Scientist: An arginine sits on a strand of our target, pyridoxine/pyridoxamine 5'-phosphate oxidase, with its backbone open to pairing with an 89-residue minibinder.

The target is: MVDGLAGDEGRLAAIRDRRVQYETAGLDVGDLSDDPIEQWHRWHADAFEAGLVEPNAMTISTIDLDDRPDARIVLVRGVDEFGFVFFTNYESAKSRQLMARPVGAATFGWLDLHRQVRVRGTVERVADELSDEYFASRPRASQIGAWASPQSEVIADRPELERLVRAQEIAYSSADRIPRPPFWGGWRLVPDEVEFWQGRPSRLHDRLRYRRSTDDWSIDRLAP

The starting binder is: MSKKELLEELYDILANVLGEPYFFYGNFSKLSEEELKELIKQLKEKIKEKLKEKGDEEKKFRIIISINGKPPKTFIGERDVKEIKKELE

Co-folded model of the target and the binder:
């Protein structure tokens, strides 16, 4: 019997069926929420329910200190009415870049469904209270890792990383609660432009773009 | 239980029982005591349900809870099911 193979095959078939459904239906302005964040939640739910790998992952692009683009994947840990929140080391390369130039662009790639969302806007630090609550909610090992890792710095090898972790384990061995490092916390990408992209069999893909104006969002269709 | 004690209990469940949160909306300290109690109650109930359904294998699981329908909160458990059962019993 091939139960393990049947399970993977069934999951992949369900994803393909969802992809065909979305490709056939397409996307038009009448299908959209007035609020791009609510629309994002709808598409994220679709990706999550279809079983896509890490649908909360986004590639965020920043401008480095030499005015060149830089980019990396981060996991979005919250999407509220103000935007997209991720947590990181404030001394990392991405954070130094955001402190110098607080703008960003991000892409969610739900490619197995032939969907993409692009987000552009400003990036701000979240309130310390939010970072404290998230840090307190993380497993102890993750809390230790946040203290131990000099993110984006050159280290010799993996044993050096393990030594840094061991040192923090010892330093906090008697602590009931580990405090958040002052160099660790959240950023929020606050959108002023959001585009939903739906693939179509004809190569004439649907592209619908929200742009913030004053107190509202306007929606335009873009040529593929 | 005081609001501080409720928050500490919630954080203990998240940090020590479930693992890395998938979505975290924060502002738990701004929830009322009634909302915190309801959140903790639903969370504990869903953990117990998931543990019964999973058998005795090591398993990753996700729990989604909504308070007043907005917005849903997701919790991820990546710990050994046996250890989670022992801690809750």
């Amino acid at each position: 019997m091939v139960d393990g193979l049947a399970g993977d095959e069934g999951r992949l078939a369900a994803i393909r069926d969802r992809r065909v459904q979305y490709e056939t239906a397409g996307l038009d302005v009448g299908d959209l929420s007035d609020d791009p964040i609510e629309q994002w939640h709808r598409w994220h739910a679709d990706a999550f329910e279809a079983g896509l790998v890490e649908p909360n992952a986004m590639t965020i692009s920043t401008i480095d200190l030499d005015d060149r683009p830089d980019a990396r994947i981060v996991l979005v840990r919250g999407v509220d009415e103000f935007g997209f929140v991720f947590f990181t080391n404030y001394e990392s390369a991405k954070s130094r870049q955001l402190m110098a130039r607080p703008v960003g662009a991000a892409t969610f790639g739900w490619l197995d469904l032939h969907r993409q969302v692009r987000v552009r806007g400003t990036v701000e630090r979240v309130a310390d209270e939010l970072s404290d609550e998230y840090f307190a909610s993380r497993p102890r090992a993750s809390q230790i890792g946040a203290w131990a890792s000099p993110q984006s710095e050159v280290i010799a090898d993996r044993p050096e990383l393990e030594r840094l972790v061991r040192a923090q384990e010892i330093a906090y061995s008697s602590a009931d609660r580990i405090p958040r490092p002052p160099f660790w916390g959240g950023w929020r990408l606050v959108p002023d432009e959001v585009e939903f992209w739906q693939g179509r069999p004809s190569r004439l893909h649907d592209r619908l773009r929200y742009r913030r104006s004053t107190d509202d969002w306007s929606i335009d269709r873009l040529a593929p | 239980m005081s609001k501080k004690e409720l928050l500490e209990e919630l954080y203990d469940i998240l940090a020590n029982v479930l693992g890395e949160p998938y979505f975290f909306y924060g502002n738990f300290s701004k929830l009322s005591e009634e909302e915190l109690k309801e959140l903790i109650k639903q969370l504990k109930e869903k953990i117990k349900e998931k543990l019964k359904e999973k058998g005795d294998e090591e398993k990753k699981f996700r729990i989604i809870i909504s308070i007043n329908g907005k917005p849903p909160k997701t919790f991820i458990g990546e710990r050994d099911v046996k250890e989670i059962k022992k801690e809750l019993e």

Colleague: That is the target's Arg77. Every structure and binding effect here is a computer prediction, not a measurement. Each mutant is compared with the best binder so far, the parent.

Scientist: Would Tyr22Met, in the binder's first strand, strengthen its grip?

Colleague: Yes, predicted binding strengthens, and this becomes the parent. Tyrosine touches and hydrogen-bonds to the target's Asn56. Methionine gives up that bond but nestles among the target's Trp40, His44, Asn56, Val76 and Arg77, while binder Phe23 gains backbone pairing with target Val79. A flexible, nonpolar chain seems to fit this hollow better.

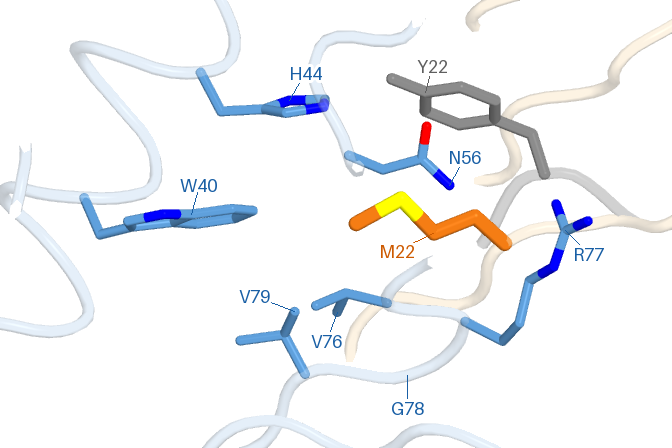
Tyr22Met, with the old side chain gray, the new one orange, and target residues including Trp40, Asn56 and Val76 blue. Dashes in these pictures mark polar contacts in a single prediction; only those that persist from model to model count as bonds in the text.

Scientist: Should Ala15Gly, in the first helix, be avoided?

Colleague: Yes, predicted binding drops. The backbone hydrogen bond to target Ser137 survives, but packing against Ser137 and Arg138 goes with the methyl group. Glycine may also loosen the helix.

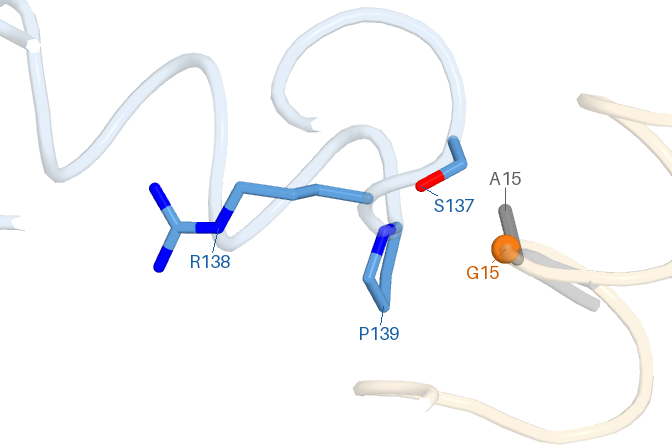
Ala15Gly beside target Ser137, Arg138 and Pro139.

Scientist: Predict the consequence of Tyr11Arg/Met22Gln/Asn27Arg for target engagement.

Colleague: Probably far weaker engagement, with no reliable bound arrangement. The parent's Tyr11 lies against target Glu133, Ala136 and Ser137, and its Asn27 backbone bonds to Glu133. Losing that ring or making position 22 polar could hurt, but the effects can't be separated.

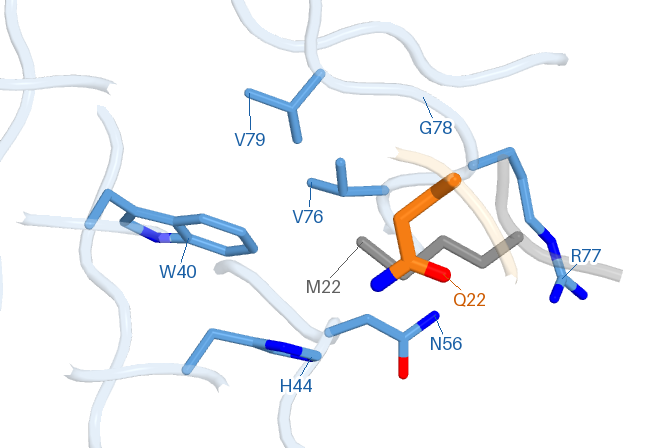
Met22Gln among target Trp40, His44, Asn56 and Val76.

Scientist: Does the Glu20Val mutant bind less well than the parent?

Colleague: Yes, far less well in the prediction, which cannot place it with confidence. From a binder loop, Glu20 forms a salt bridge with target Arg138 and hydrogen bonds with Tyr134 and Ser142. Valine's side chain can do neither, which probably explains the loss.

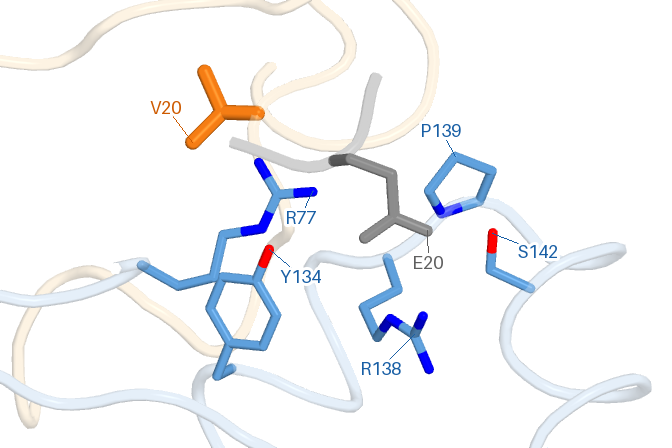
Glu20Val laid onto the parent's pose, near target Tyr134, Arg138 and Ser142.

Scientist: Would Phe24Trp/Asn27Leu/Phe28Leu tighten the grip?

Colleague: No, the modelled grip weakens greatly. Binder Phe24, in the first strand, rests against target Trp40, His41 and Val79, whereas tryptophan only grazes Val79. Both loop leucines touch target Glu133, though position 27 loses its backbone bond there. The larger ring may fit poorly, but it isn't tested alone.

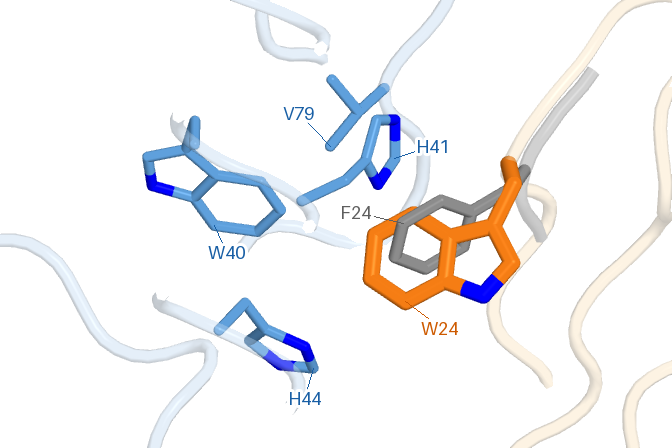
Phe24Trp beside target Trp40, His41, His44 and Val79.

Scientist: Should we avoid Tyr11Gln/Glu20Val/Asn27Lys?

Colleague: Yes, computed binding falls steeply, and no dependable complex emerges. Removing the glutamate that pairs with target Arg138 is already damaging alone, so we learn little about the other two edits, both near target Glu133.

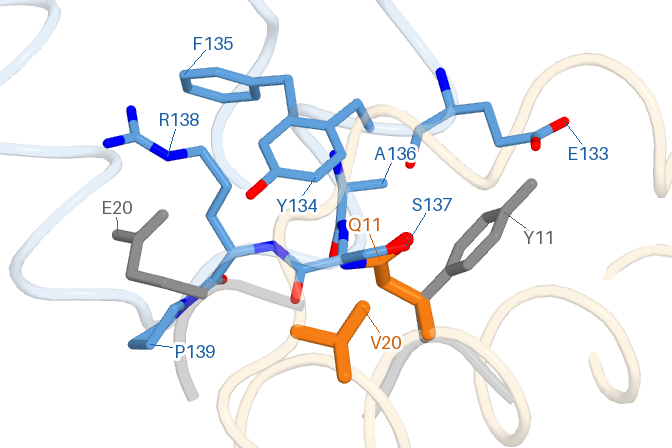
Glu20Val and Tyr11Gln laid onto the parent's pose, along target Glu133 through Pro139.

Scientist: What would Glu20Arg do to engagement?

Colleague: It is expected to be far weaker. Arginine loses the glutamate's bonds and merely brushes target His44, Phe48 and Asn56, while binder Pro21 comes off target Ser137. Plausibly, the target's Arg138 repels the new positive charge.

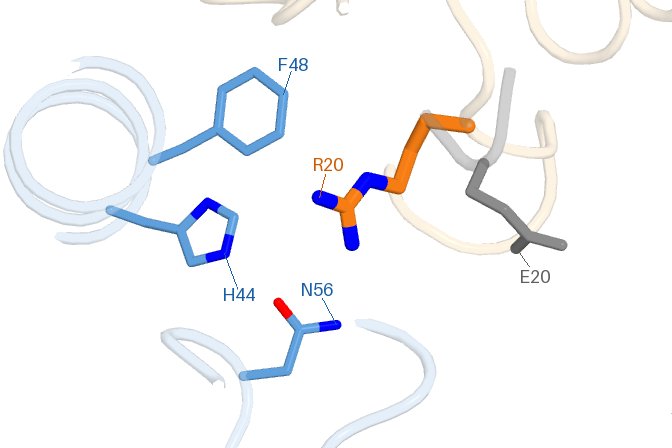
Glu20Arg, with the old binder laid onto the new pose, near target His44, Phe48 and Asn56.

Scientist: Does Ala15Ser/Phe23Glu/Phe28Arg bind less well than the parent?

Colleague: Yes, predicted binding is much poorer, and its placement is uncertain. In the parent, these residues lean on target Ser137, Tyr134 and Glu133, respectively. Making all three polar or charged may spoil that packing.

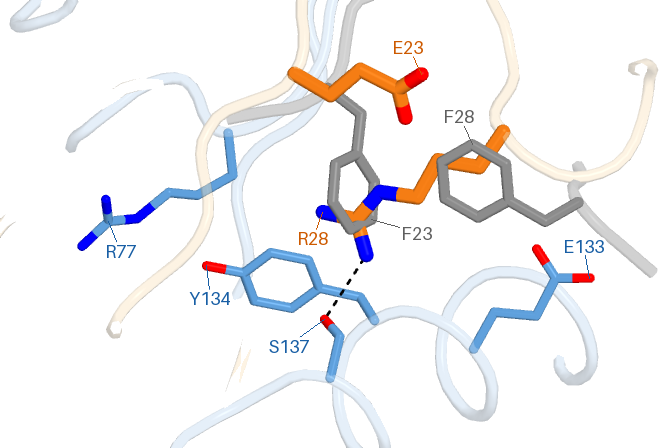
Phe23Glu and Phe28Arg with target Arg77, Glu133, Tyr134 and Ser137.

Scientist: Would Tyr25Phe, just past the first strand, strengthen the hold?

Colleague: No, it weakens the predicted hold. Tyrosine contacts target His41 and Asp80 and pairs its backbone with Val79, while phenylalanine keeps only a glancing contact with Val79. The hydroxyl may help seat the ring among polar neighbours in this parent.

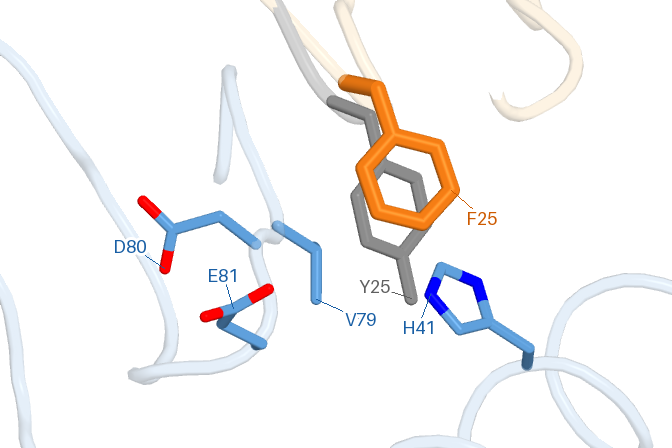
Tyr25Phe near target His41, Val79, Asp80 and Glu81.

Scientist: Is Ala15Tyr/Phe23Arg/Phe24Val one to avoid?

Colleague: Yes, modelled binding drops sharply, leaving no trustworthy structure. Tyrosine might crowd target Ser137, arginine puts charge beside target Tyr134, and valine offers target Trp40 less surface. Any of them could contribute.

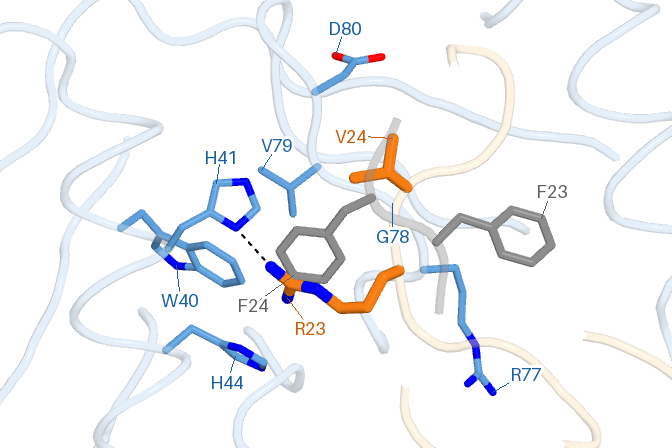
Phe23Arg and Phe24Val near target Trp40, His41, Arg77 and Val79.

Scientist: Predict how Phe23Ile/Phe28Leu/Phe61Met affects engagement.

Colleague: Probably stronger engagement, so this becomes the parent. Binder Ile23 keeps the backbone pairing with target Arg77 and Val79 and the contact with Tyr134. Binder Leu28 still holds target Glu133, and loop position 61 loses its faint touch on target Phe48. Elsewhere, binder Arg62 gains a hydrogen bond to Phe48's backbone, while binder Glu20 loses one to Tyr134. Isoleucine suits strands, but the contacts don't single out a cause.

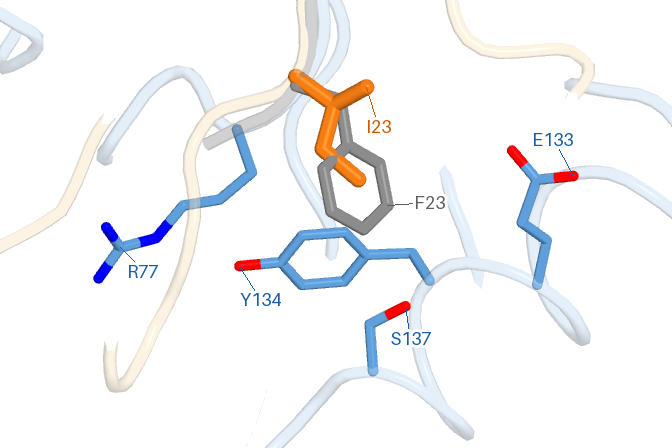
Phe23Ile beside target Arg77, Glu133, Tyr134 and Ser137.

Scientist: Does Leu28Lys/Ile63Trp/Ile64Val bind less well than this parent?

Colleague: Yes, far less well by prediction, with no convincing placement. Lysine replaces a leucine resting on target Glu133, and the other edits reshape the binder's second strand near target Phe48 and Glu49. Either packing or the binder's fold may suffer.

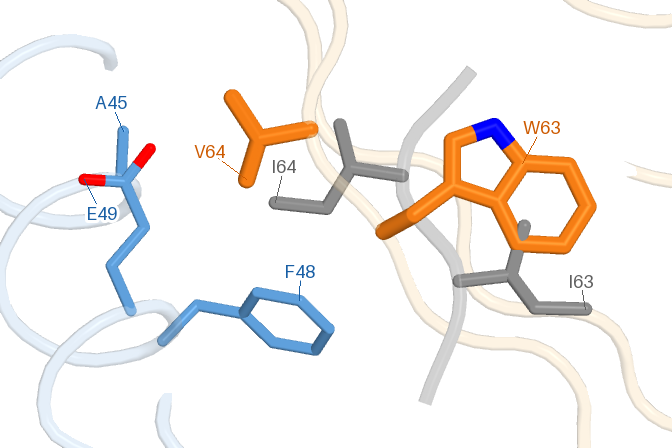
Ile63Trp and Ile64Val near target Ala45, Phe48 and Glu49.

Scientist: Would Tyr11Leu/Phe24Tyr/Leu28Asn improve the grip?

Colleague: No, the computed grip is much weaker. Binder position 11 trades target Glu133 and Ala136 for Ser137. Position 24 keeps target His41 but loses Trp40 and Val79, and position 28 retains only its backbone bond to Glu133. Thinner packing across these sites is a likely reason.

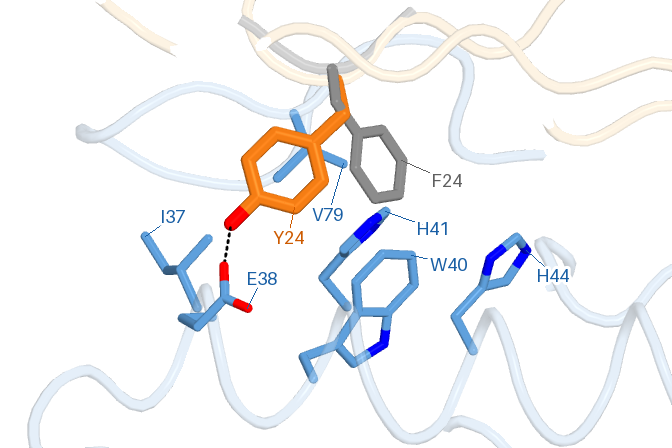
Phe24Tyr near target Trp40, His41, His44 and Val79.

Scientist: Should Glu8Asn/Arg62Met/Lys73Ile be avoided?

Colleague: No, it boosts predicted binding and becomes the parent. Binder position 8 still touches target Arg177. Binder Met62 stays against target Phe48 without arginine's hydrogen bonds, and position 73, in the third strand, has no lasting contact either way. Binder Tyr11, Phe24 and Tyr25 gain packing, so the interface may settle better, though no single edit can be credited.

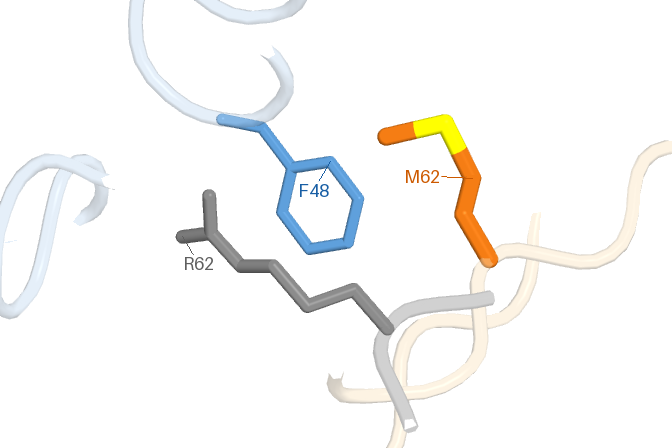
Arg62Met beside target Phe48, with the old binder laid onto the new pose.

Scientist: What do you predict for Tyr25Phe/Glu57Pro/Ile76Val?

Colleague: Probably no real change in engagement, so the parent stays. Binder Phe25 loses tyrosine's hydrogen bond to target His41 but this time keeps its pairing with Val79, perhaps explaining the milder result. Binder position 57 has no steady contact, and binder Val76 still meets target Phe48. The different parent or the accompanying edits could be responsible.

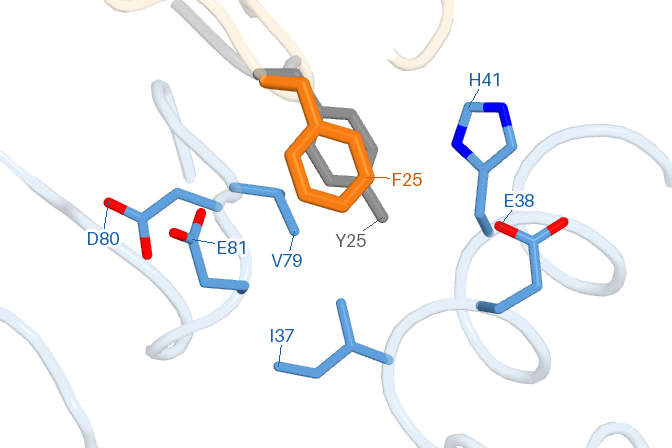
Tyr25Phe with target His41, Val79, Asp80 and Glu81.

Scientist: Which design is best overall?

Colleague: The one carrying Glu8Asn/Tyr22Met/Phe23Ile/Phe28Leu/Phe61Met/Arg62Met/Lys73Ile. It is predicted to bind far better than the start, with a confidently modelled interface.

Its sequence is: MSKKELLNELYDILANVLGEPMIFYGNLSKLSEEELKELIKQLKEKIKEKLKEKGDEEKKMMIIISINGKPPITFIGERDVKEIKKELE

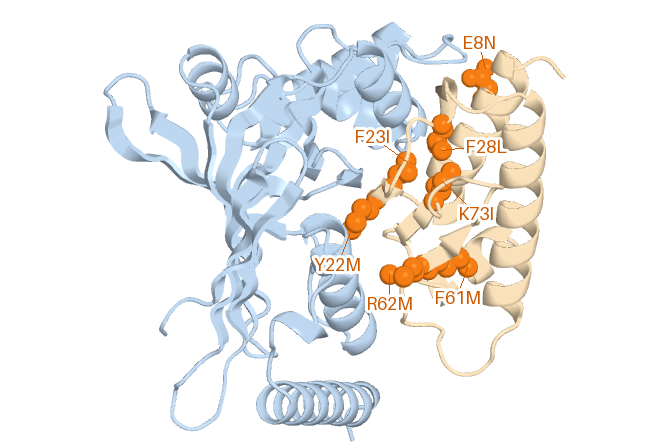
The final complex, with the target pale blue, the binder pale orange, and side chains that differ from the start as orange spheres.

Scientist: So what does this target want from a binder?

Colleague: The predictions favor a strand paired with target Arg77 and Val79, carrying methionine at 22, a nonpolar residue such as isoleucine at 23, and phenylalanine at 24. Tyrosine is the safer choice at 25. They also favor glutamate at 20 facing target Arg138, and alanine at 15 against target Ser137. With less certainty, they support Tyr11 and a nonpolar residue at 28 over target Glu133, and nonpolar cover for target Phe48.

They disfavor valine or arginine at 20 and glycine at 15. Resizing the ring at 24 or putting polar side chains at 22, 23 or 28 also looks risky, though that evidence comes only from combined edits.